# Tuning an antibody Fv against a GAF domain

The target, a GAF domain-containing protein from Alteromonadaceae: MLSKSPISTSLLTKQQLLSVIDAQTEIIRKHLNPTQIMERMAELASDLTFASGGVVELAEGDEMVYMAATGLARNNIGLRLKANTSLSGLCIQKGQVLNCQDANTDNRVDAEACERVGLRSMLVVPLQTDGQLVGVLKVFSAKTNAFDDVDVQILQLIASVISAAIASGGAR

The starting Fv: VH: QVQLVESGGGLIQPGGSLRLSCAVSGFTISDYFMTWVRQAPGKGLEWVSVINLRGYTNYADSVVGRFTISRDNSKNTLYLQMNSLRAEDTAVYYCASEDVIITGGEKKVYWGQGTLVTVSS VL: DIQMTQSPSTLSASVGDRVTITCRASQSIYNNLAWYQQKPGKAPKLLIYDASKLYSGVPSRFSGSGSGTEFTLTISSLQPDDFATYYCQQENFYRSKTFGQGTKVDIK

A model of the two together, with the target as the first chain:
């Protein structure tokens, strides 16, 4: 039983909305598979938020698995992290958007790991299919406090596209 | 050795169009956020537009709908298409860059020397 | 948009003076603030980024401080080369960066 509430887009520009529509059209026209959709959507999320990278993670057991990654995270596809010690796992547990404004002071993140790669802020939104929280869409930046309410709306809109694609591709 | 060279400025009547170019050497423009910043004579700096690594763009409210930032990666050149020009668009136009993926290095910011656009009857 | 307000708009100073220029953001930008120097007919030059970090090649007499909404550029001992206009810029959101209106530092 998926949410029936529309995603709020009141802060988005026409150009941002059309970019999401263009990506949806590409998914359909090119018959992209779920992996390709996650890659394209991680790219779009990173691009529209002007982030340093984007990631789609799916929950598998007690782990979060990097299914798609761009930018600073592009070499981490397949990485597995424990869900109970990660911001992504917390996002699934709470079913809420989580905004880490400064990784160096946020006790929900591994500050040492973030410092090694130069990550200072991140925005994480849940992916939900059929009422179940199945993963996250995440963007991150080398700047502190890089993401605002505009970026939340961008990610929530893109997350709805990913979630629909996962639900459809999962039947295969 | 990094160099950004703007060109295409000149005198144009209100309502006219111009295309500015910024030829870049010393780095690959698709690895940087590329921006246009303008400065009206005797006035301060005004951010105009940005294009990111994948070609997504944003614009200042004063130019949205009239200006289009773009690039040609094969020529390593940034462009600003300016349509429906107004007197208030009179300015020196600078291109600038900022690296966005910092791995253990220093911040790098590069500016061109500018090209003058004059919009006058 | 985040509004950036500089103070003062102009100041007169002598070589050797300590000069202080302030910048206020309309909302918190954390430490995402840059300072630029510009001389007539020249492109702006970056001095300070991340509120307090000195850009490569910039003399150590320049320093920046502040966070949140209030920021300061200080020149500890003004030199002849420092008579210029100074701008702050918020870099909190790469999607749109805004500048303060500028502070002109003139010779007394």
């Amino acid at each position: 039983m998926l949410s029936k509430s529309p995603i709020s887009t009141s802060l988005l520009t026409k150009q941002q909305l059309l970019s999401v529509i263009d990506a949806q059209t590409e998914i359909i026209r090119k018959h992209l598979n779920p992996t390709q959709i996650m890659e394209r959507m991680a790219e779009l999320a990173s691009d529209l938020t002007f982030a340093s990278g984007g990631v789609v993670e799916l929950a598998e057991g007690d782990e979060m698995v990097y299914m798609a990654a761009t930018g600073l995270a592009r070499n981490n596809i397949g990485l597995r992290l424990k869900a109970n010690t990660s911001l992504s796992g917390l996002c699934i547990q709470k079913g809420q958007v989580l905004n880490c404004q400064d990784a160096n002071t946020d006790n929900r993140v591994d500050a040492e790991a973030c410092e090694r790669v130069g990550l200072r802020s991140m925005l994480v939104v849940p992916l939900q299919t059929d009422g179940q929280l199945v993963g996250v869409l995440k963007v991150f930046s080398a700047k502190t406090n890089a993401f605002d309410d505009v970026d939340v709306q961008i990610l929530q809109l893109i997350a709805s596209v990913i979630s629909a694609a996962i639900a459809s591709g999962g039947a295969r | 050795q990094v160099q950004l060279v703007e060109s295409g400025g000149g005198l144009i009547q209100p309502g006219g169009s111009l295309r500015l170019s910024c030829a870049v050497s010393g780095f690959t423009i698709s690895d940087y956020f590329m921006t246009w910043v303008r400065q009206a004579p005797g006035k301060g700096l005004e951010w105009v537009s940005v294009i990111n690594l994948r070609g997504y763009t944003n614009y200042a409210d004063s130019v949205v709908g009239r200006f289009t930032i773009s690039r040609d990666n094969s020529k390593n050149t940034l462009y600003l298409q300016m349509n429906s020009l107004r007197a208030e668009d009179t300015a020196v136009y600078y291109c600038a860059s900022e690296d966005v993926i910092i791995t253990g290095g220093e911040k790098k910011v590069y500016w061109g020397q500018g090209t003058l656009v004059t919009v006058s009857s | 948009d985040i509004q950036m307000t500089q103070s003062p708009s102009t100041l007169s100073a002598s070589v050797g003076d300590r000069v202080t220029i302030t910048c206020r953001a309309s909302q918190s930008i954390y430490n995402n603030l840059a300072w630029y120097q510009q001389k007539p007919g020249k492109a702006p030059k970056l001095l300070i980024y991340d509120a307090s970090k000195l850009y490569s090649g910039v003399p150590s007499r320049f320093s920046g401080s502040g966070s949140g909404t209030e920021f300061t550029l200080t020149i500890s001992s003004l030199q002849p080369d420092d008579f210029a206009t100074y701008y702050c810029q918020q870099e909190n959101f790469y999607r749109s960066k805004t500048f303060g209106q500028g502070t002109k530092v003139d010779i007394k």

The site centres on the target's Phe50, with acidic Glu43, Asp47, Asp148 and Asp151 and a loop running from Lys143 to Asn145. Binder residues are marked VH or VL and numbered sequentially along each chain; unmarked residues are the target's. All structures and binding outcomes here are computed, not measured.

## Trial 1: VL F93T + Y94N

In CDR-L3, VL Phe93 rests against Ala146, Phe147 and Asp148, and VL Tyr94 against Phe50 and Lys143. What happens when both become small and polar?

Prediction: The variant is a better predicted binder and becomes the current lead. VL Thr93 only grazes the target, while VL Asn94 still meets Phe50. VH Tyr56 and VH Asn58 now also pack against Phe50, so less bulk may let CDR-H2 settle around it. Neither substitution can be credited alone.

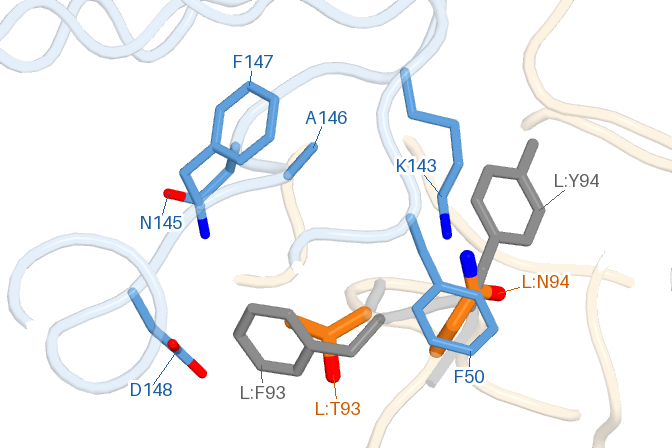
VL F93T + Y94N near Phe50, Lys143 and Asp148, with old side chains gray, new ones orange and target residues blue. The close-ups each come from a single predicted structure, whose polar contacts are dashed; the discussion ignores those that don't recur across predictions.

## Trial 2: VL R95I

VL Arg95 forms salt bridges with Asp148 and Asp151 and lies against Val150. Can isoleucine stand in?

Prediction: This is a far poorer predicted binder, with no reliable pose. The lead probably needs a positive charge at this acidic patch.

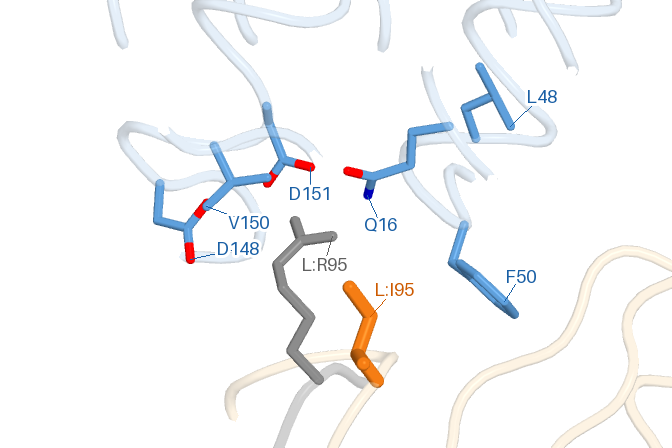
VL R95I beside Asp148, Val150 and Asp151.

## Trial 3: VH R54K + VL R95M

VH Arg54, in CDR-H2, pairs with Glu43 and Asp47, as VL Arg95 does with Asp148 and Asp151. How do lysine and methionine fare?

Prediction: The pair gives a far poorer predicted binder that cannot be placed confidently. Losing the charge of VL Arg95 again could explain it, leaving the lysine's effect unknown.

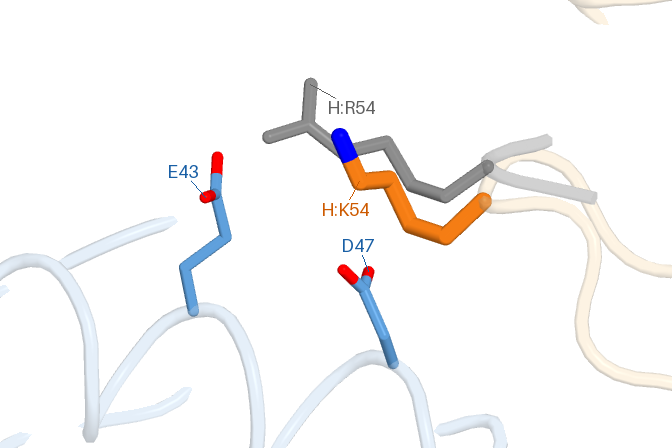
VH R54K beside Glu43 and Asp47, with the variant laid onto the earlier pose.

## Trial 4: VH Y56L + VL S28G

VH Tyr56 lies across Asp47, Leu48 and Phe50, while VL Ser28 just brushes Asn145. What do leucine and glycine do here?

Prediction: A far poorer predicted binder results, with no dependable pose. Losing the broad aromatic ring is the likelier cause, though glycine could also loosen CDR-L1.

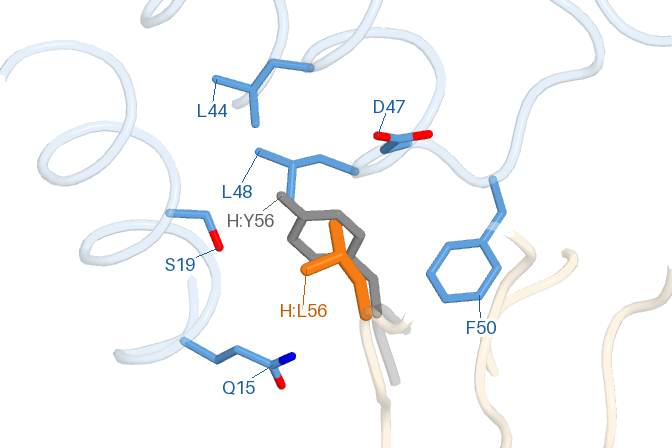
VH Y56L near Asp47, Leu48 and Phe50.

## Trial 5: VH N58R

VH Asn58 packs against Phe50. What does a long, positive side chain change?

Prediction: It makes a better predicted binder, which becomes the current lead. VH Arg58 keeps the Phe50 contact, hydrogen-bonds to the Leu48 backbone and forms a salt bridge with Asp151. Arginine's reach likely lets it serve the ring and the acid together. Meanwhile, VL Arg95 loses its salt bridge with Asp148.

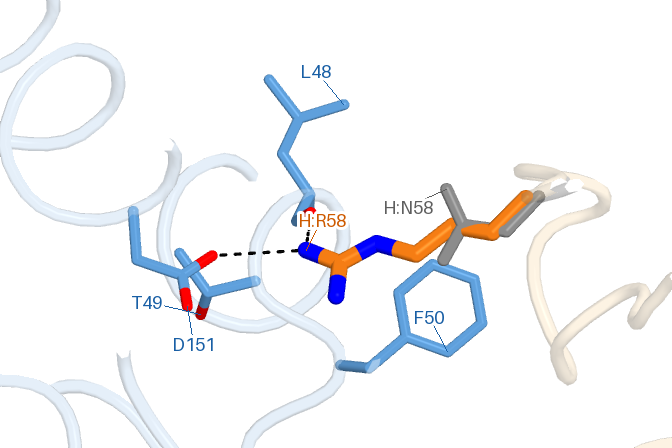
VH N58R among Leu48, Phe50 and Asp151.

## Trial 6: VH I101L + VL N31D

VH Ile101, in CDR-H3, leans on Lys143, and VL Asn31 hydrogen-bonds to Thr144. How does a leucine plus a new acid perform?

Prediction: The variant is a poorer predicted binder, so the lead stays. VH Leu101 shifts to Ser52 and Leu72, while VL Asp31 keeps the Thr144 bond and adds a salt bridge with Arg120. These contacts do not explain the decline.

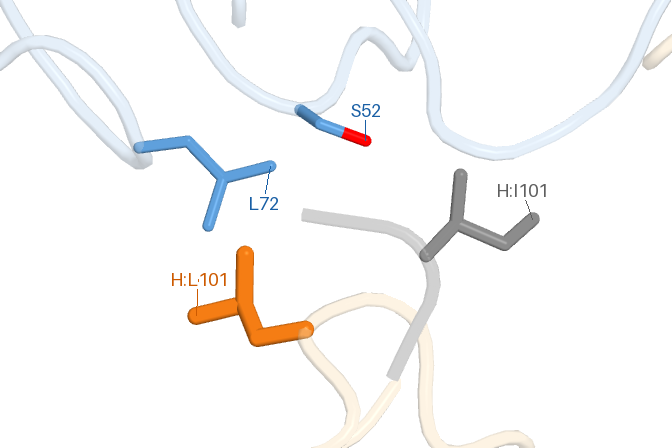
VH I101L near Ser52 and Leu72, with the old binder laid onto the new pose.

## Trial 7: VH T103P + VL R95G

VH Thr103 skims Leu72, and VL Arg95 now only grazes Asp148 and Val150. What follows from proline and glycine?

Prediction: Predicted binding is about the same, and neither is kept. VH Pro103 nestles against Leu72, Val117, Gly118 and Ala142, while VL Gly95 makes no lasting contact. VH Arg58 has plausibly taken over the acidic patch, although the proline could be masking a loss.

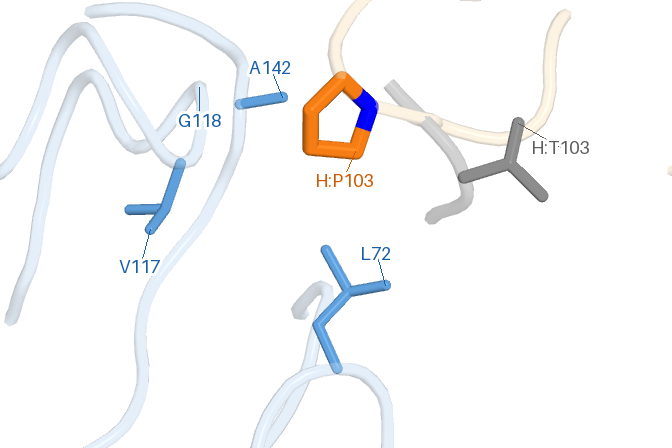
VH T103P near Leu72, Val117, Gly118 and Ala142, with the old binder laid onto the new pose.

## Trial 8: VH R54D

VH Arg54 still forms salt bridges with Glu43 and Asp47. What if its charge is reversed?

Prediction: Reversal yields a far poorer predicted binder. VH Asp54 sits close to both acids, which probably repel it.

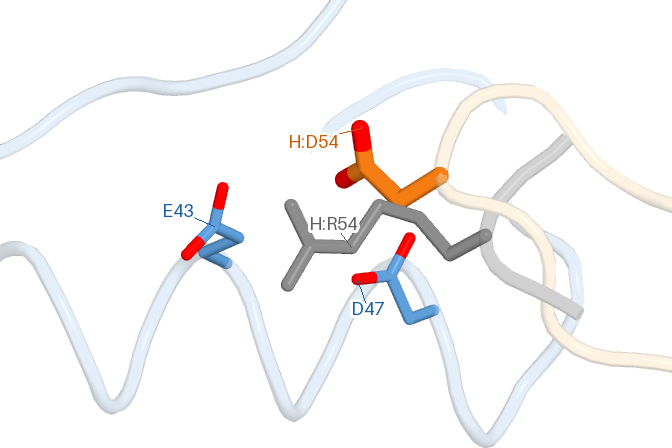
VH R54D beside Glu43 and Asp47.

## Trial 9: VL Y30A

VL Tyr30, in CDR-L1, hydrogen-bonds to Gln101 and packs against it, Asp102, Thr144 and Asn145. Is alanine enough?

Prediction: The alanine variant is a far poorer predicted binder. VL Ala30 merely brushes Thr144 and Asn145, suggesting that tyrosine's ring and hydroxyl anchor this side of the interface.

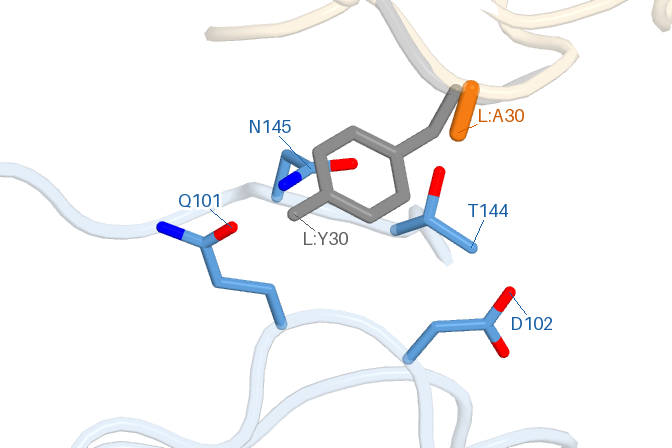
VL Y30A near Gln101, Asp102, Thr144 and Asn145.

## Trial 10: VH R54N

Can a neutral amide replace VH Arg54 opposite Glu43 and Asp47?

Prediction: Predicted binding holds about level, and the lead is unchanged. VH Asn54 hydrogen-bonds to Asp47, and VL Arg95 regains its salt bridges. The trouble with aspartate therefore looks like repulsion more than lost attraction.

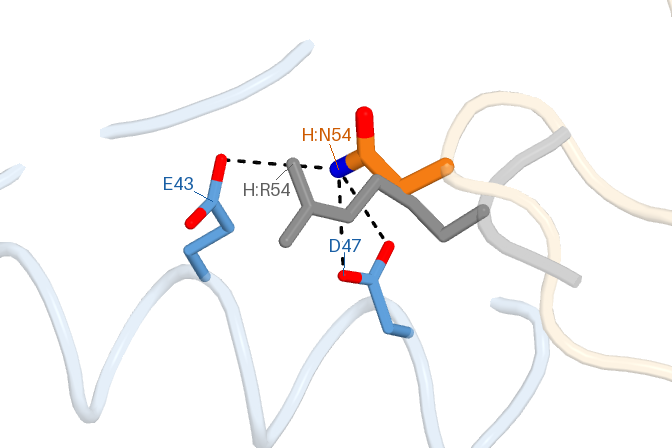
VH R54N beside Glu43 and Asp47.

## Trial 11: VL Y30R + E91Q

VL Tyr30 covers Gln101 and its neighbours, and VL Glu91 pairs with Lys143. How do arginine and glutamine compare?

Prediction: Together they make a far poorer predicted binder. The pose shifts, VL Arg30 packs only against Gln101, and VL Gln91 has no stable partner. VH Arg58 lets go of Asp151, and VL Asn32 of Thr144. Either substitution could be responsible.

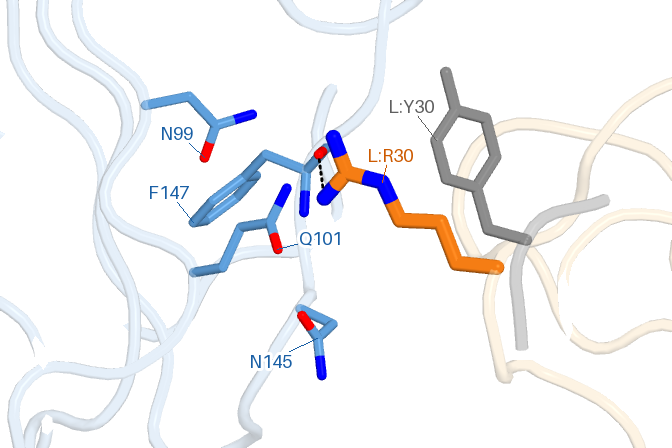
VL Y30R near Gln101 and Asn145, with the old binder laid onto the new pose.

## Trial 12: VH I101N + VL Y30R

VH Ile101 rests on Lys143, and VL Tyr30 spans Gln101 to Asn145. What about asparagine and arginine, with VL Glu91 intact?

Prediction: This too is a far poorer predicted binder in a shifted pose. VH Asn101 scarcely reaches Ala142. VL Arg30 hydrogen-bonds to Asn145, but the same links to Asp151 and Thr144 disappear. Tyrosine's loss is the common suspect, though arginine is never tested alone here.

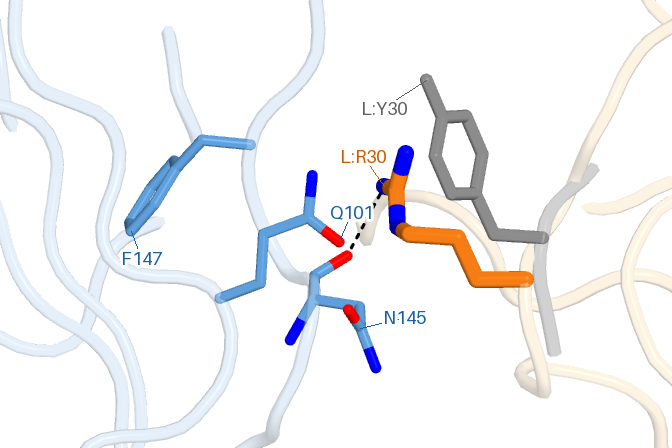
VL Y30R near Gln101, Asn145 and Phe147, with the old binder laid onto the new pose.

## Trial 13: VH I101L

VH Ile101 contacts Lys143. What does leucine do on its own?

Prediction: Little changes in predicted binding, and the lead stands. VH Leu101 packs against Ser52 instead. Trial 6's decline thus points to VL N31D, alone or in combination.

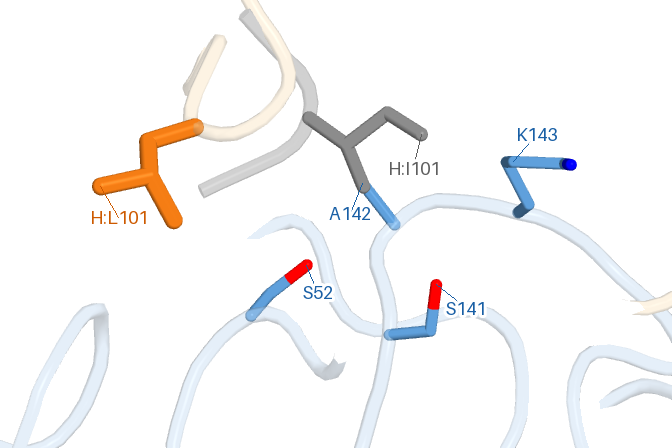
VH I101L near Ser52, Ala142 and Lys143.

## Trial 14: VH R54N + T103P

VH Arg54 pairs with Glu43 and Asp47, and VH Thr103 skims Leu72. How do asparagine and proline combine?

Prediction: The variant roughly matches the lead in predicted binding and is not kept. VH Asn54 hydrogen-bonds to Asp47, and VH Pro103 rests on Leu72. Since asparagine alone changes little, proline seems to add little.

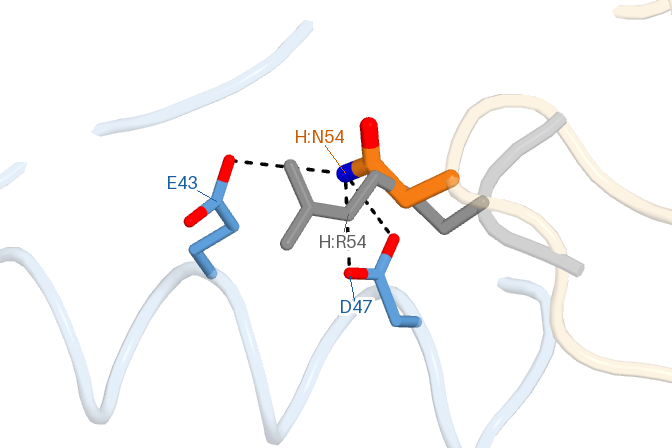
VH R54N beside Glu43 and Asp47.

## The final design

The best design carries VL F93T + Y94N and VH N58R. It is a far better predicted binder than the start, with a moderately confident modelled interface.

Its sequence: VH: QVQLVESGGGLIQPGGSLRLSCAVSGFTISDYFMTWVRQAPGKGLEWVSVINLRGYTRYADSVVGRFTISRDNSKNTLYLQMNSLRAEDTAVYYCASEDVIITGGEKKVYWGQGTLVTVSS VL: DIQMTQSPSTLSASVGDRVTITCRASQSIYNNLAWYQQKPGKAPKLLIYDASKLYSGVPSRFSGSGSGTEFTLTISSLQPDDFATYYCQQENTNRSKTFGQGTKVDIK

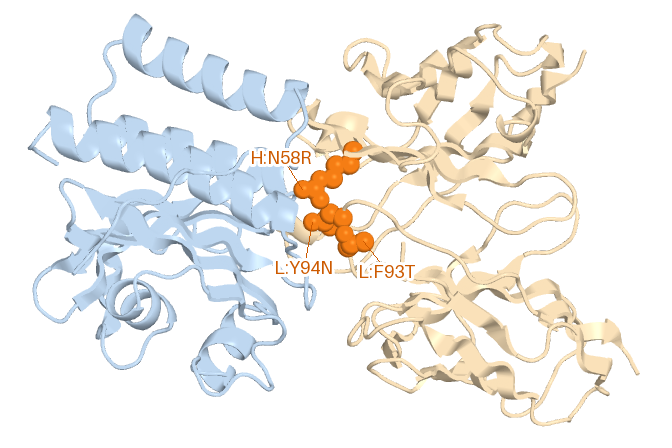
The final complex, target pale blue and binder pale orange, with changed side chains as orange spheres.

## What this target wants

The predictions favor surrounding Phe50 with VH Phe33, VH Val50, VH Tyr56 and VH Arg58, and pairing small polar residues at VL 93 and 94. They also favor a positive charge facing Asp151. VH Arg58 supplies one, and without it VL Arg95 appears essential.

VL Tyr30 seems to anchor the other side at Gln101, alongside VL Asn31 and VL Asn32 on Thr144 and VL Glu91 on Lys143. VH 54 accepts arginine or asparagine, and VH 101 isoleucine or leucine.

The predictions argue against an acid at VH 54 and against removing VL Tyr30. Less certainly, they disfavor replacing VH Tyr56 or putting aspartate at VL 31, despite its extra salt bridge.